The surface that the binder covers on this target, an HTH hxlR-type domain-containing protein from Bradyrhizobium, is a largely helical face with nonpolar side chains, several arginines and an N-terminal loop alongside. The binder, a 94-residue miniprotein, meets it with its first and fourth helices. All structures and outcomes here are computed predictions, untested by experiment.

Target: MKPVCLEPRSAAVLARMVAADRPVSAMEIGRDSGLYPNGTSQTWAELGLSLAGPLLEHRLAFKAGRRPIQFDITERGRIAIALFRIIATRQFETAQRKEVVSS

Starting binder: SKEKEKQEIRAVKLIKKVFKSEAKETKNKKKKKKFKKAVKLLKKVLKSKSLKEKIKLVKKILKILKNMPEESWLEAQAKQALKFLVNEYKEKLQ

The predicted pose of the binder on its target:
């Protein structure tokens, strides 16, 4: 479950797709990830394809265009990011509460 | 708080949507029945006012889904969310 569940990196991509409210390119995904701030259009596109792959495999996103390659979120993806945000918030609050009690 | 209660309700509703989606997509008749049963139980969670009843219902869902290989991240995420909810309900019960 751990490595295949919606990880923060994947959640960030889905969140970006929601915020864009339009198909996004592989280059945009890679650039906006922040994982490679000194990249080029080509290196960002390669990173974006790598980040999008698992989302396509699990039907959280789909290819919405080819020239350039573009991706858009599915209804399943919208459910995934919405649930992720709620659970992540609750997990963060729980961790903070336990940390305060310990100190 | 009222905001945390709203978040719980939304999370349960989203988990229910996950299992509705999985029930529609699976070609396995056994899995389809199990997902539909999970949806029914989640409806009862939404109506329940008892933490003990909520724990019992969610544990029943997790038992129904036990030993079923996960075919998607969405299914896996929903199961993880259910486990998190059980732990939260147990902590509030203390």
């Amino acid at each position: 479950m751990k490595p295949v569940c919606l990880e923060p990196r994947s959640a960030a991509v889905l969140a970006r797709m929601v915020a864009a409210d339009r198909p996004v390119s592989a280059m945009e995904i890679g650039r906006d990830s922040g994982l490679y701030p000194n990249g080029t259009s080509q290196t960002w596109a390669e990173l974006g394809l790598s980040l999008a792959g698992p989302l396509l495999e699990h039907r959280l996103a789909f290819k919405a265009g080819r020239r350039p390659i573009q991706f858009d979120i599915t209804e399943r993806g919208r459910i995934a990011i919405a649930l992720f945000r709620i659970i992540a918030t609750r997990q963060f609050e729980t961790a903070q509460r336990k940390e305060v009690v310990s100190s | 708080s009222k905001e945390k209660e709203k978040q719980e309700i939304r999370a349960v509703k989203l988990i229910k949507k996950v299992f509705k989606s999985e029930a529609k997509e699976t070609k396995n008749k056994k899995k389809k029945k199990k997902f539909k049963k999970a949806v029914k139980l989640l409806k009862k969670v939404l109506k329940s006012k008892s933490l003990k009843e909520k724990i019992k219902l969610v544990k029943k869902i997790l038992k129904i889904l036990k030993n079923m290989p996960e075919e998607s991240w969405l299914e896996a995420q929903a199961k993880q969310a259910l486990k998190f909810l059980v732990n939260e309900y147990k902590e509030k019960l203390q």

Each mutant is compared with the parent, the best design so far. Replaced residues are always the binder's, and the partners they touch are the target's.

The first mutant combines S21P, E88H and E91W. S21 hydrogen-bonds to target R76, E88 pairs with R90, and E91 grazes R97. The combination is predicted to be deleterious. The tryptophan lies against R97, but both polar links are gone, probably the greater cost.

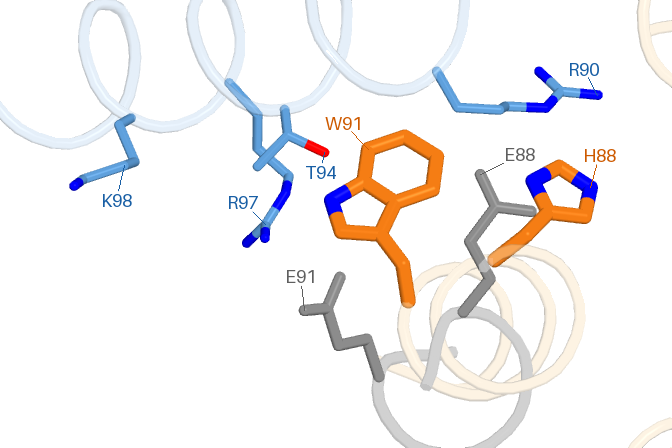
E91W and E88H near target R90 and R97, with old side chains gray, new ones orange and target residues blue. Here and below, any dashes link polar atoms that lie close in one sampled model; the text counts only contacts that most of the models share.

E3K, S21Q and Q77L alter a free glutamate, the same serine, and a glutamine that touches target L6, A80 and L83 and bonds to the A80 backbone. The effect is predicted to be neutral, so the parent stays. Leucine reaches target F84 and I87, perhaps just offsetting the lost hydrogen bonds.

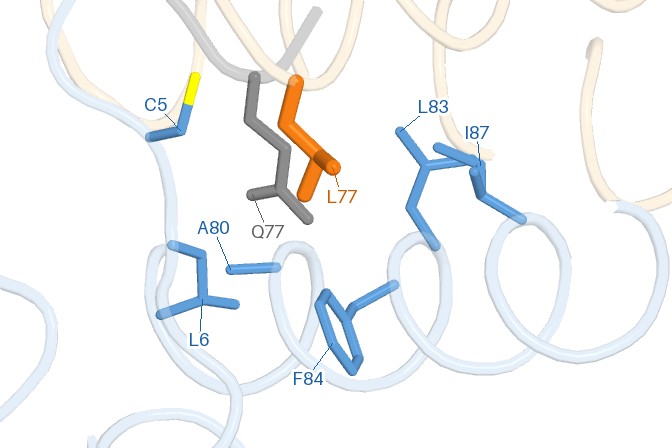
Q77L among target A80, L83, F84 and I87.

In L14V, E70D and E88I, the leucine rests on target I79, A82 and L83, E70 has no steady partner, and E88 pairs with R90. This mutant is predicted to be deleterious. The shorter valine trades I79 for I86, and isoleucine cannot balance the charge of R90; either could matter.

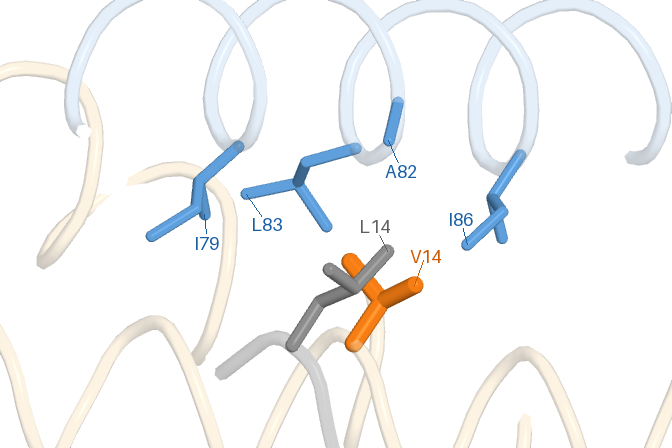
L14V beside target I79, A82, L83 and I86.

K4Y, W73H and E91Y replace a lysine whose backbone bonds to target R90, a tryptophan engaging V4, P54 and H58, and the glutamate near R97. They are predicted to be strongly deleterious. The tyrosines meet the arginines, but histidine leaves P54 and H58, and several binder residues lose target L83, suggesting a looser nonpolar core.

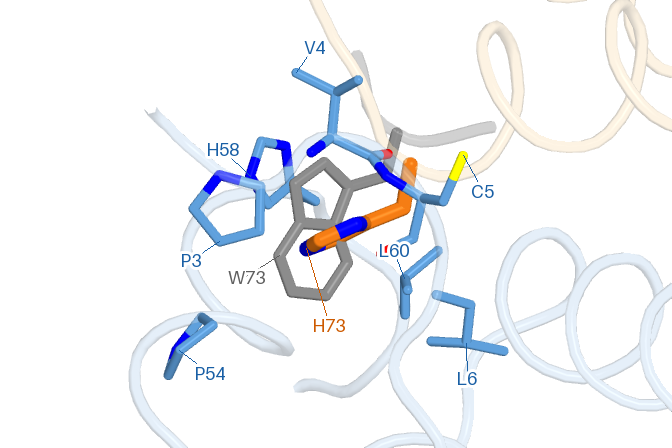
W73H near target V4, L6, P54 and H58.

Q77L returns with K79V and A81G. Besides the glutamine over target A80, these affect a free lysine and an alanine touching L83 and I87. The set is predicted to be beneficial and becomes the parent. Leucine covers target A80, L83 and F84, while binder A11 and F84 gain I86. Q77L was earlier part of a neutral mutant, so its company seems to matter; glycine may let the helices settle closer.

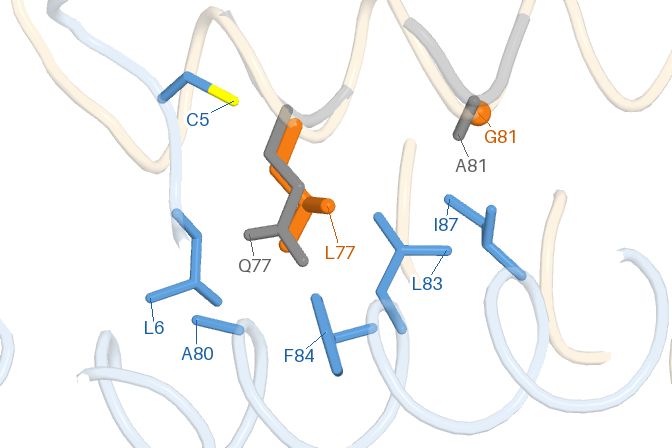
Q77L and A81G facing target A80, L83, F84 and I87.

Next come E8N, W73P and F84I. In this parent, E8 pairs with target R90, W73 spans C5, L6, P54 and H58, and the phenylalanine touches I86, I87 and R90. The prediction is beneficial, and all three are carried forward. Asparagine hydrogen-bonds to R90, isoleucine keeps I87 and R90, and proline nestles against V4, C5, L6 and H58. Binder L74 and L77 gain contacts, possibly because the compact proline allows a closer approach.

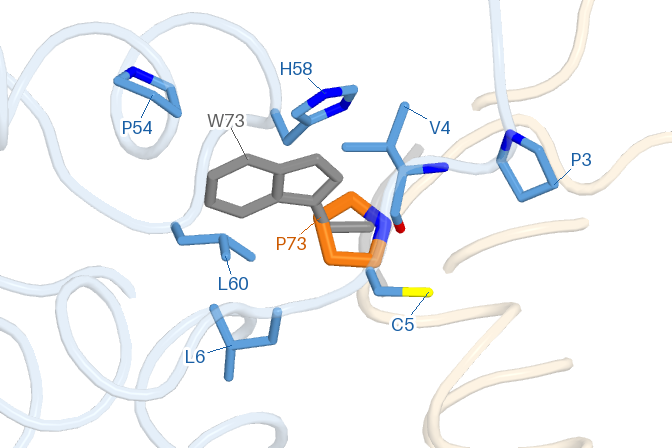
W73P against target V4, C5, L6 and H58.

L14N, L74I and L77A change three leucines that together cover target I79, A80, L83 and their neighbors. Their replacement is predicted to be strongly deleterious. Asparagine touches only I86, isoleucine drops R76, and alanine retains just L83 and F84, probably leaving the greasy patch underfilled.

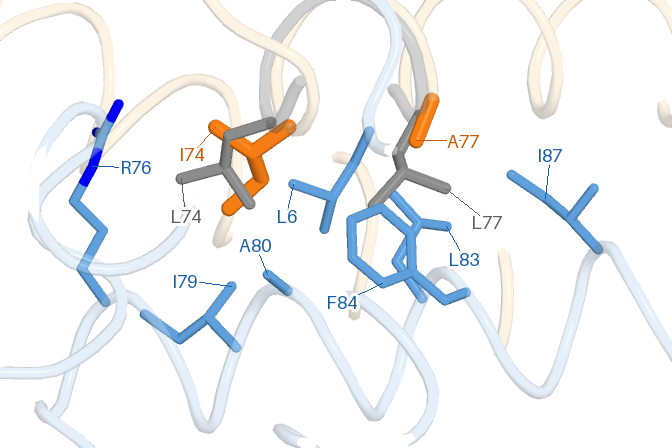
L77A and L74I over target I79, A80, L83 and F84.

E3K and S21Q reappear with A76T and I84Q. E3 is free, S21 bonds to target R76, A76 brushes V4, and I84 touches I87 and R90. Predicted to be beneficial, this mutant becomes the parent. Q21 barely reaches the target, but threonine hydrogen-bonds to the V4 backbone and Q84 to that of I87. Binder E70 also forms a backbone link with V4. These main-chain bonds plausibly explain the gain, though none is tested alone.

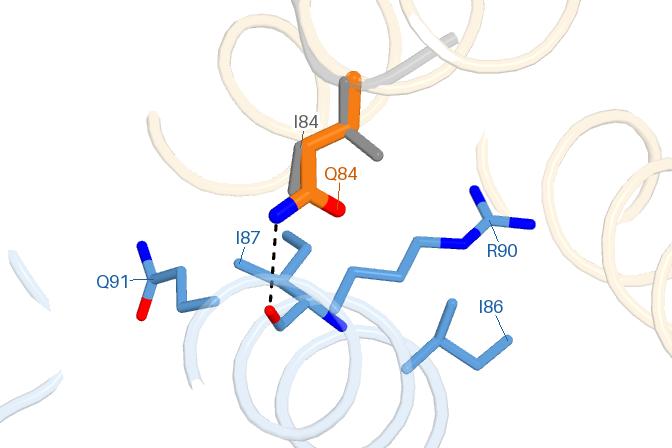
I84Q beside target I87 and R90.

E25S, L74R and L77R replace a glutamate paired with target R59 and R76 and two leucines flanking A80. The result is predicted to be strongly deleterious. No reliable binding arrangement emerges, presumably because positive charges now face a nonpolar patch bordered by arginines.

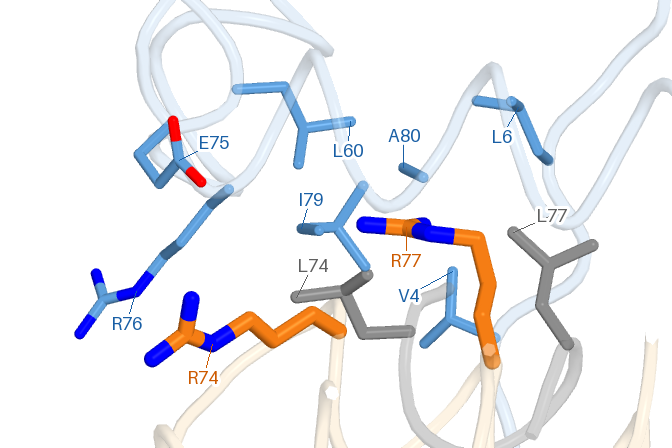
L77R and L74R with target L6, R76, I79 and A80.

E25V, E70D and E71Q involve that same glutamate and two loop residues: E70 holds target P3 and V4, while E71 skims M1, V4 and H58. This mutant is predicted to be deleterious. Q71 meets P3, but valine forms no salt bridges and D70 lets go, likely weakening two edges of the interface.

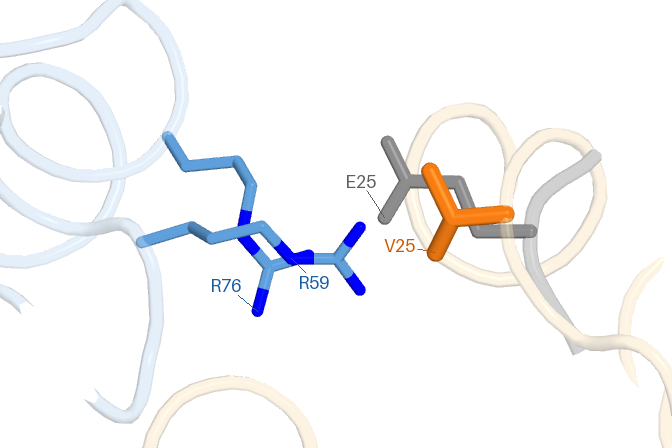
E25V facing target R59 and R76.

E25Y, P73M and L77R change the arginine-paired glutamate, the proline against target V4 to L6 and H58, and the leucine over A80 and L83. Together they are predicted to be strongly deleterious. Tyrosine only grazes R59, methionine loses C5 and H58, and arginine loses L6 and A80. A charge amid nonpolar residues is again a likely liability.

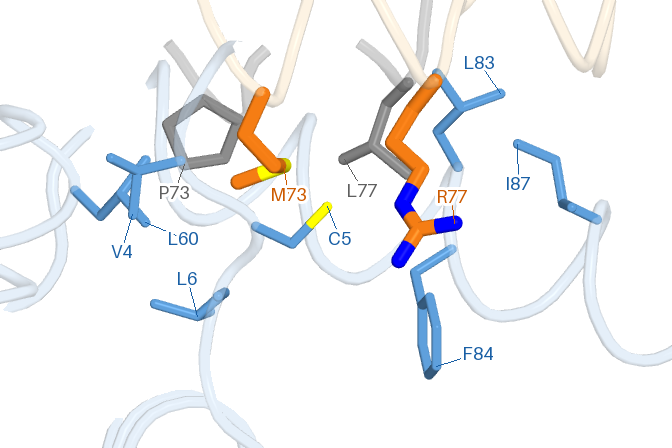
P73M and L77R near target V4, L6, L83 and F84.

In Q21F, E25R and E71M, Q21 and E71 touch the target only lightly, whereas E25 bridges its R59 and R76. The outcome is predicted to be deleterious. Phenylalanine settles on E75, R76 and I79 and methionine on P3, but repulsion between R25 and the target arginines probably outweighs this.

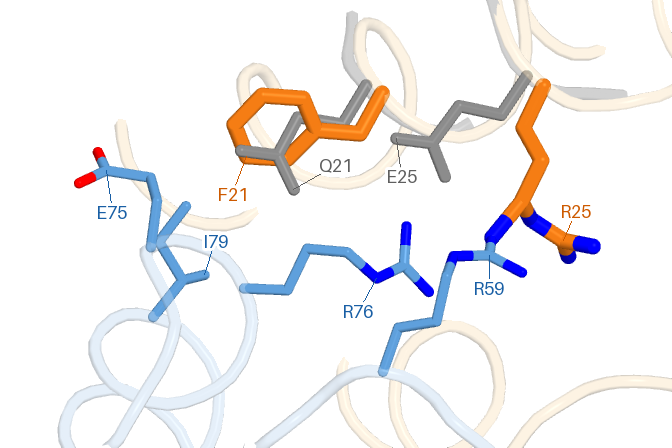
E25R and Q21F by target R59, E75, R76 and I79.

E22D, E71L and A78R alter a partner of target R76 and two residues that skim M1 and L83, respectively. They are predicted to be neutral and are not kept. Aspartate preserves the salt bridge, leucine rests on M1, and arginine finds no partner, so small gains may cancel losses along the first helix.

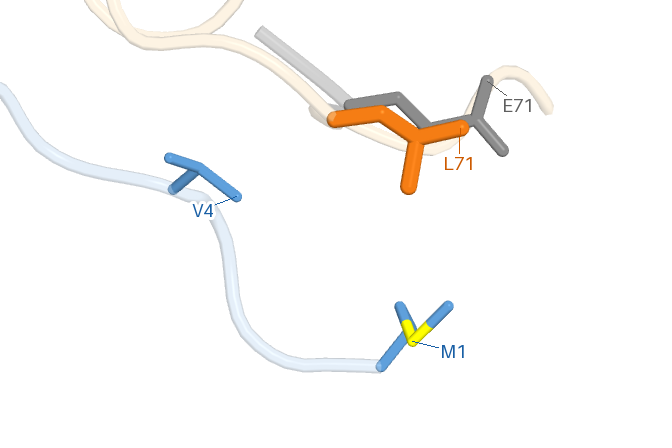
E71L near target M1 and V4.

N8D, R10W, K17Q and E22I replace residues touching target R90, I86, I79 and R76, in that order. The prediction is deleterious. Aspartate pairs with R90, tryptophan adds A82, and glutamine bonds to E75, yet isoleucine abandons R76, which may be the larger effect.

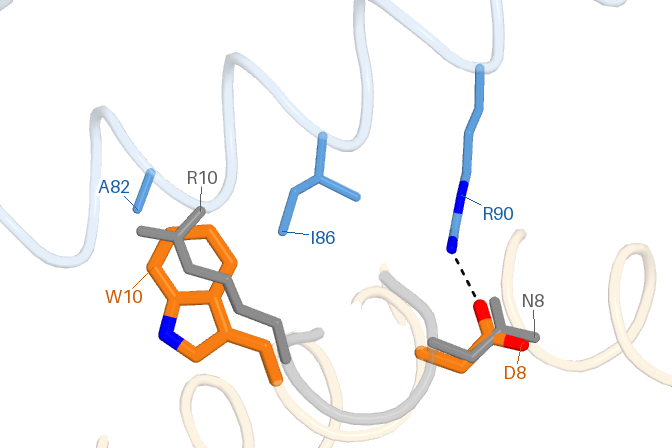
R10W and N8D beside target A82, I86 and R90.

K4L, E25Q and Q80R change a lysine paired with target E93 but close to R97, the glutamate between R59 and R76, and a glutamine brushing I87. This mutant is predicted to be neutral, leaving the parent in place. L4 and R80 make only faint contact. Q25 hydrogen-bonds to R76, suggesting that a suitable polar group can stand in for the charge.

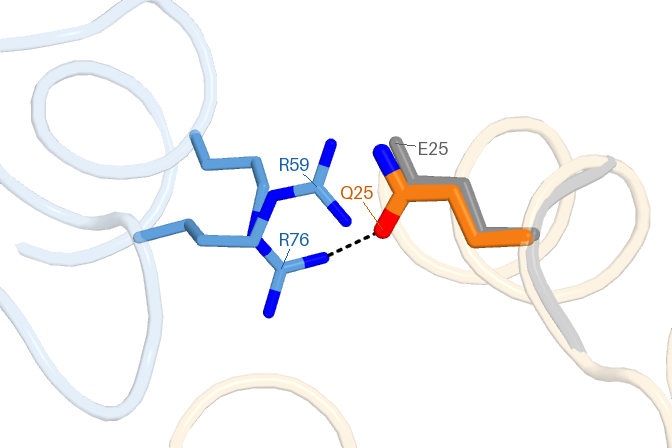
E25Q facing target R59 and R76.

K17F, Q21H, P69D and A78S affect a lysine lying on target I79 and three residues in marginal contact. The set is predicted to be neutral and is not adopted. Phenylalanine keeps I79 and adds E75, and D69 meets M1, perhaps compensating as binder E25 loses its bridge to R76.

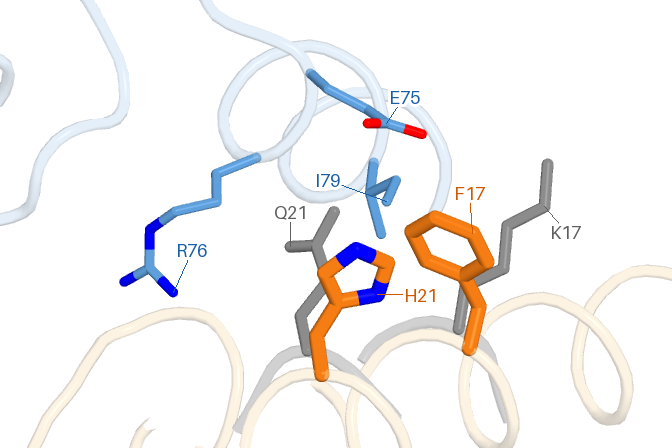
K17F and Q21H near target E75, R76 and I79.

In A11M, E22T and L77V, the alanine touches target I86, the glutamate pairs with R76, and the leucine spans L6, A80, L83, F84 and I87. These replacements are predicted to be strongly deleterious. Methionine keeps I86, but threonine loses R76 and valine holds only L83. Being nonpolar seems insufficient at position 77 without leucine's reach.

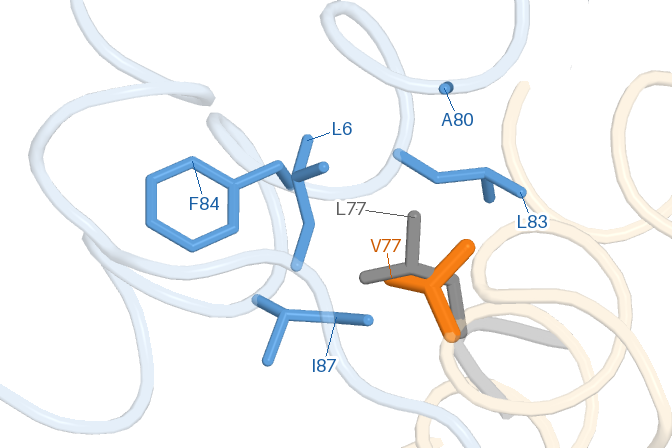
L77V among target L6, A80, L83, F84 and I87.

Q7N, N8F and E91Y replace residues that lie on target I86, hydrogen-bond to R90 and pair with R97, respectively. The mutant is predicted to be deleterious. Asparagine withdraws from I86, and the rings lean on the arginines, apparently a poor exchange for polar bonds.

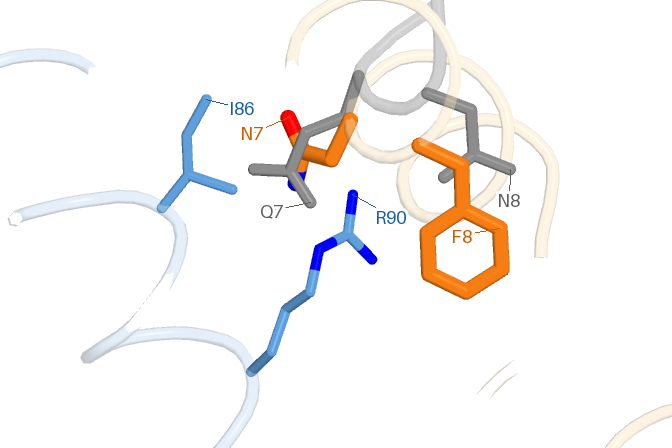
Q7N and N8F beside target I86 and R90.

E22D, E70Q and L85I alter the partner of target R76, the loop residue on P3 and V4, and a leucine grazing R90. The combination is predicted to be deleterious. All three keep their contacts, and with both gains and losses elsewhere, the interface offers no clear explanation.

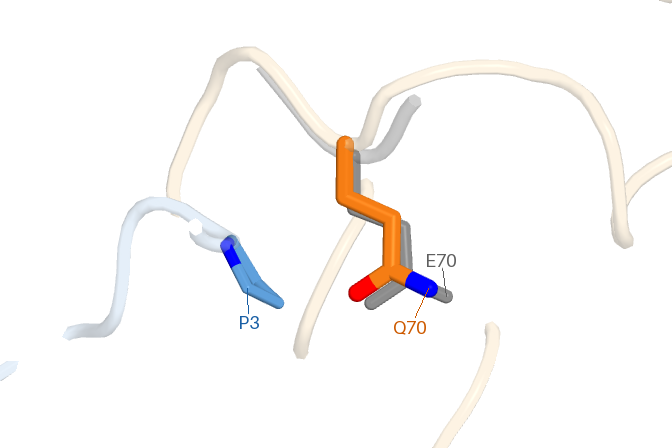
E70Q next to target P3.

The best design, predicted to be far better than the start, carries E3K, E8N, S21Q, W73P, A76T, Q77L, K79V, A81G and F84Q: SKKKEKQNIRAVKLIKKVFKQEAKETKNKKKKKKFKKAVKLLKKVLKSKSLKEKIKLVKKILKILKNMPEESPLETLAVQGLKQLVNEYKEKLQ

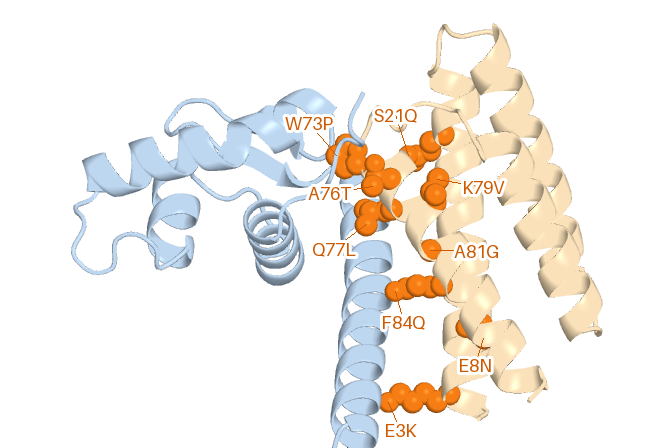
The final complex, with the target pale blue, the binder pale orange and side chains that differ from the start as orange spheres.

The predictions favor a nonpolar center with a polar rim. Binder leucines 14, 74 and 77 cover the patch around target I79, A80 and L83; every mutant that shortens, reshapes or charges them fares worse. Beside the target's N-terminal loop, the favored arrangement is a compact proline at binder position 73, with E70 and T76 bonding to the V4 backbone. Binder Q84 similarly reaches the backbone of target I87.

At the rim, target R59, R76, R90 and R97 are best met by acidic or hydrogen-bonding groups at binder positions 8, 22, 25, 88 and 91, with glutamine apparently tolerated at 25. The predictions discourage positive charge at 25, 74 or 77, and trading polar links to the arginines for nonpolar or aromatic contact. Because replacements always come in groups, these preferences remain inferences.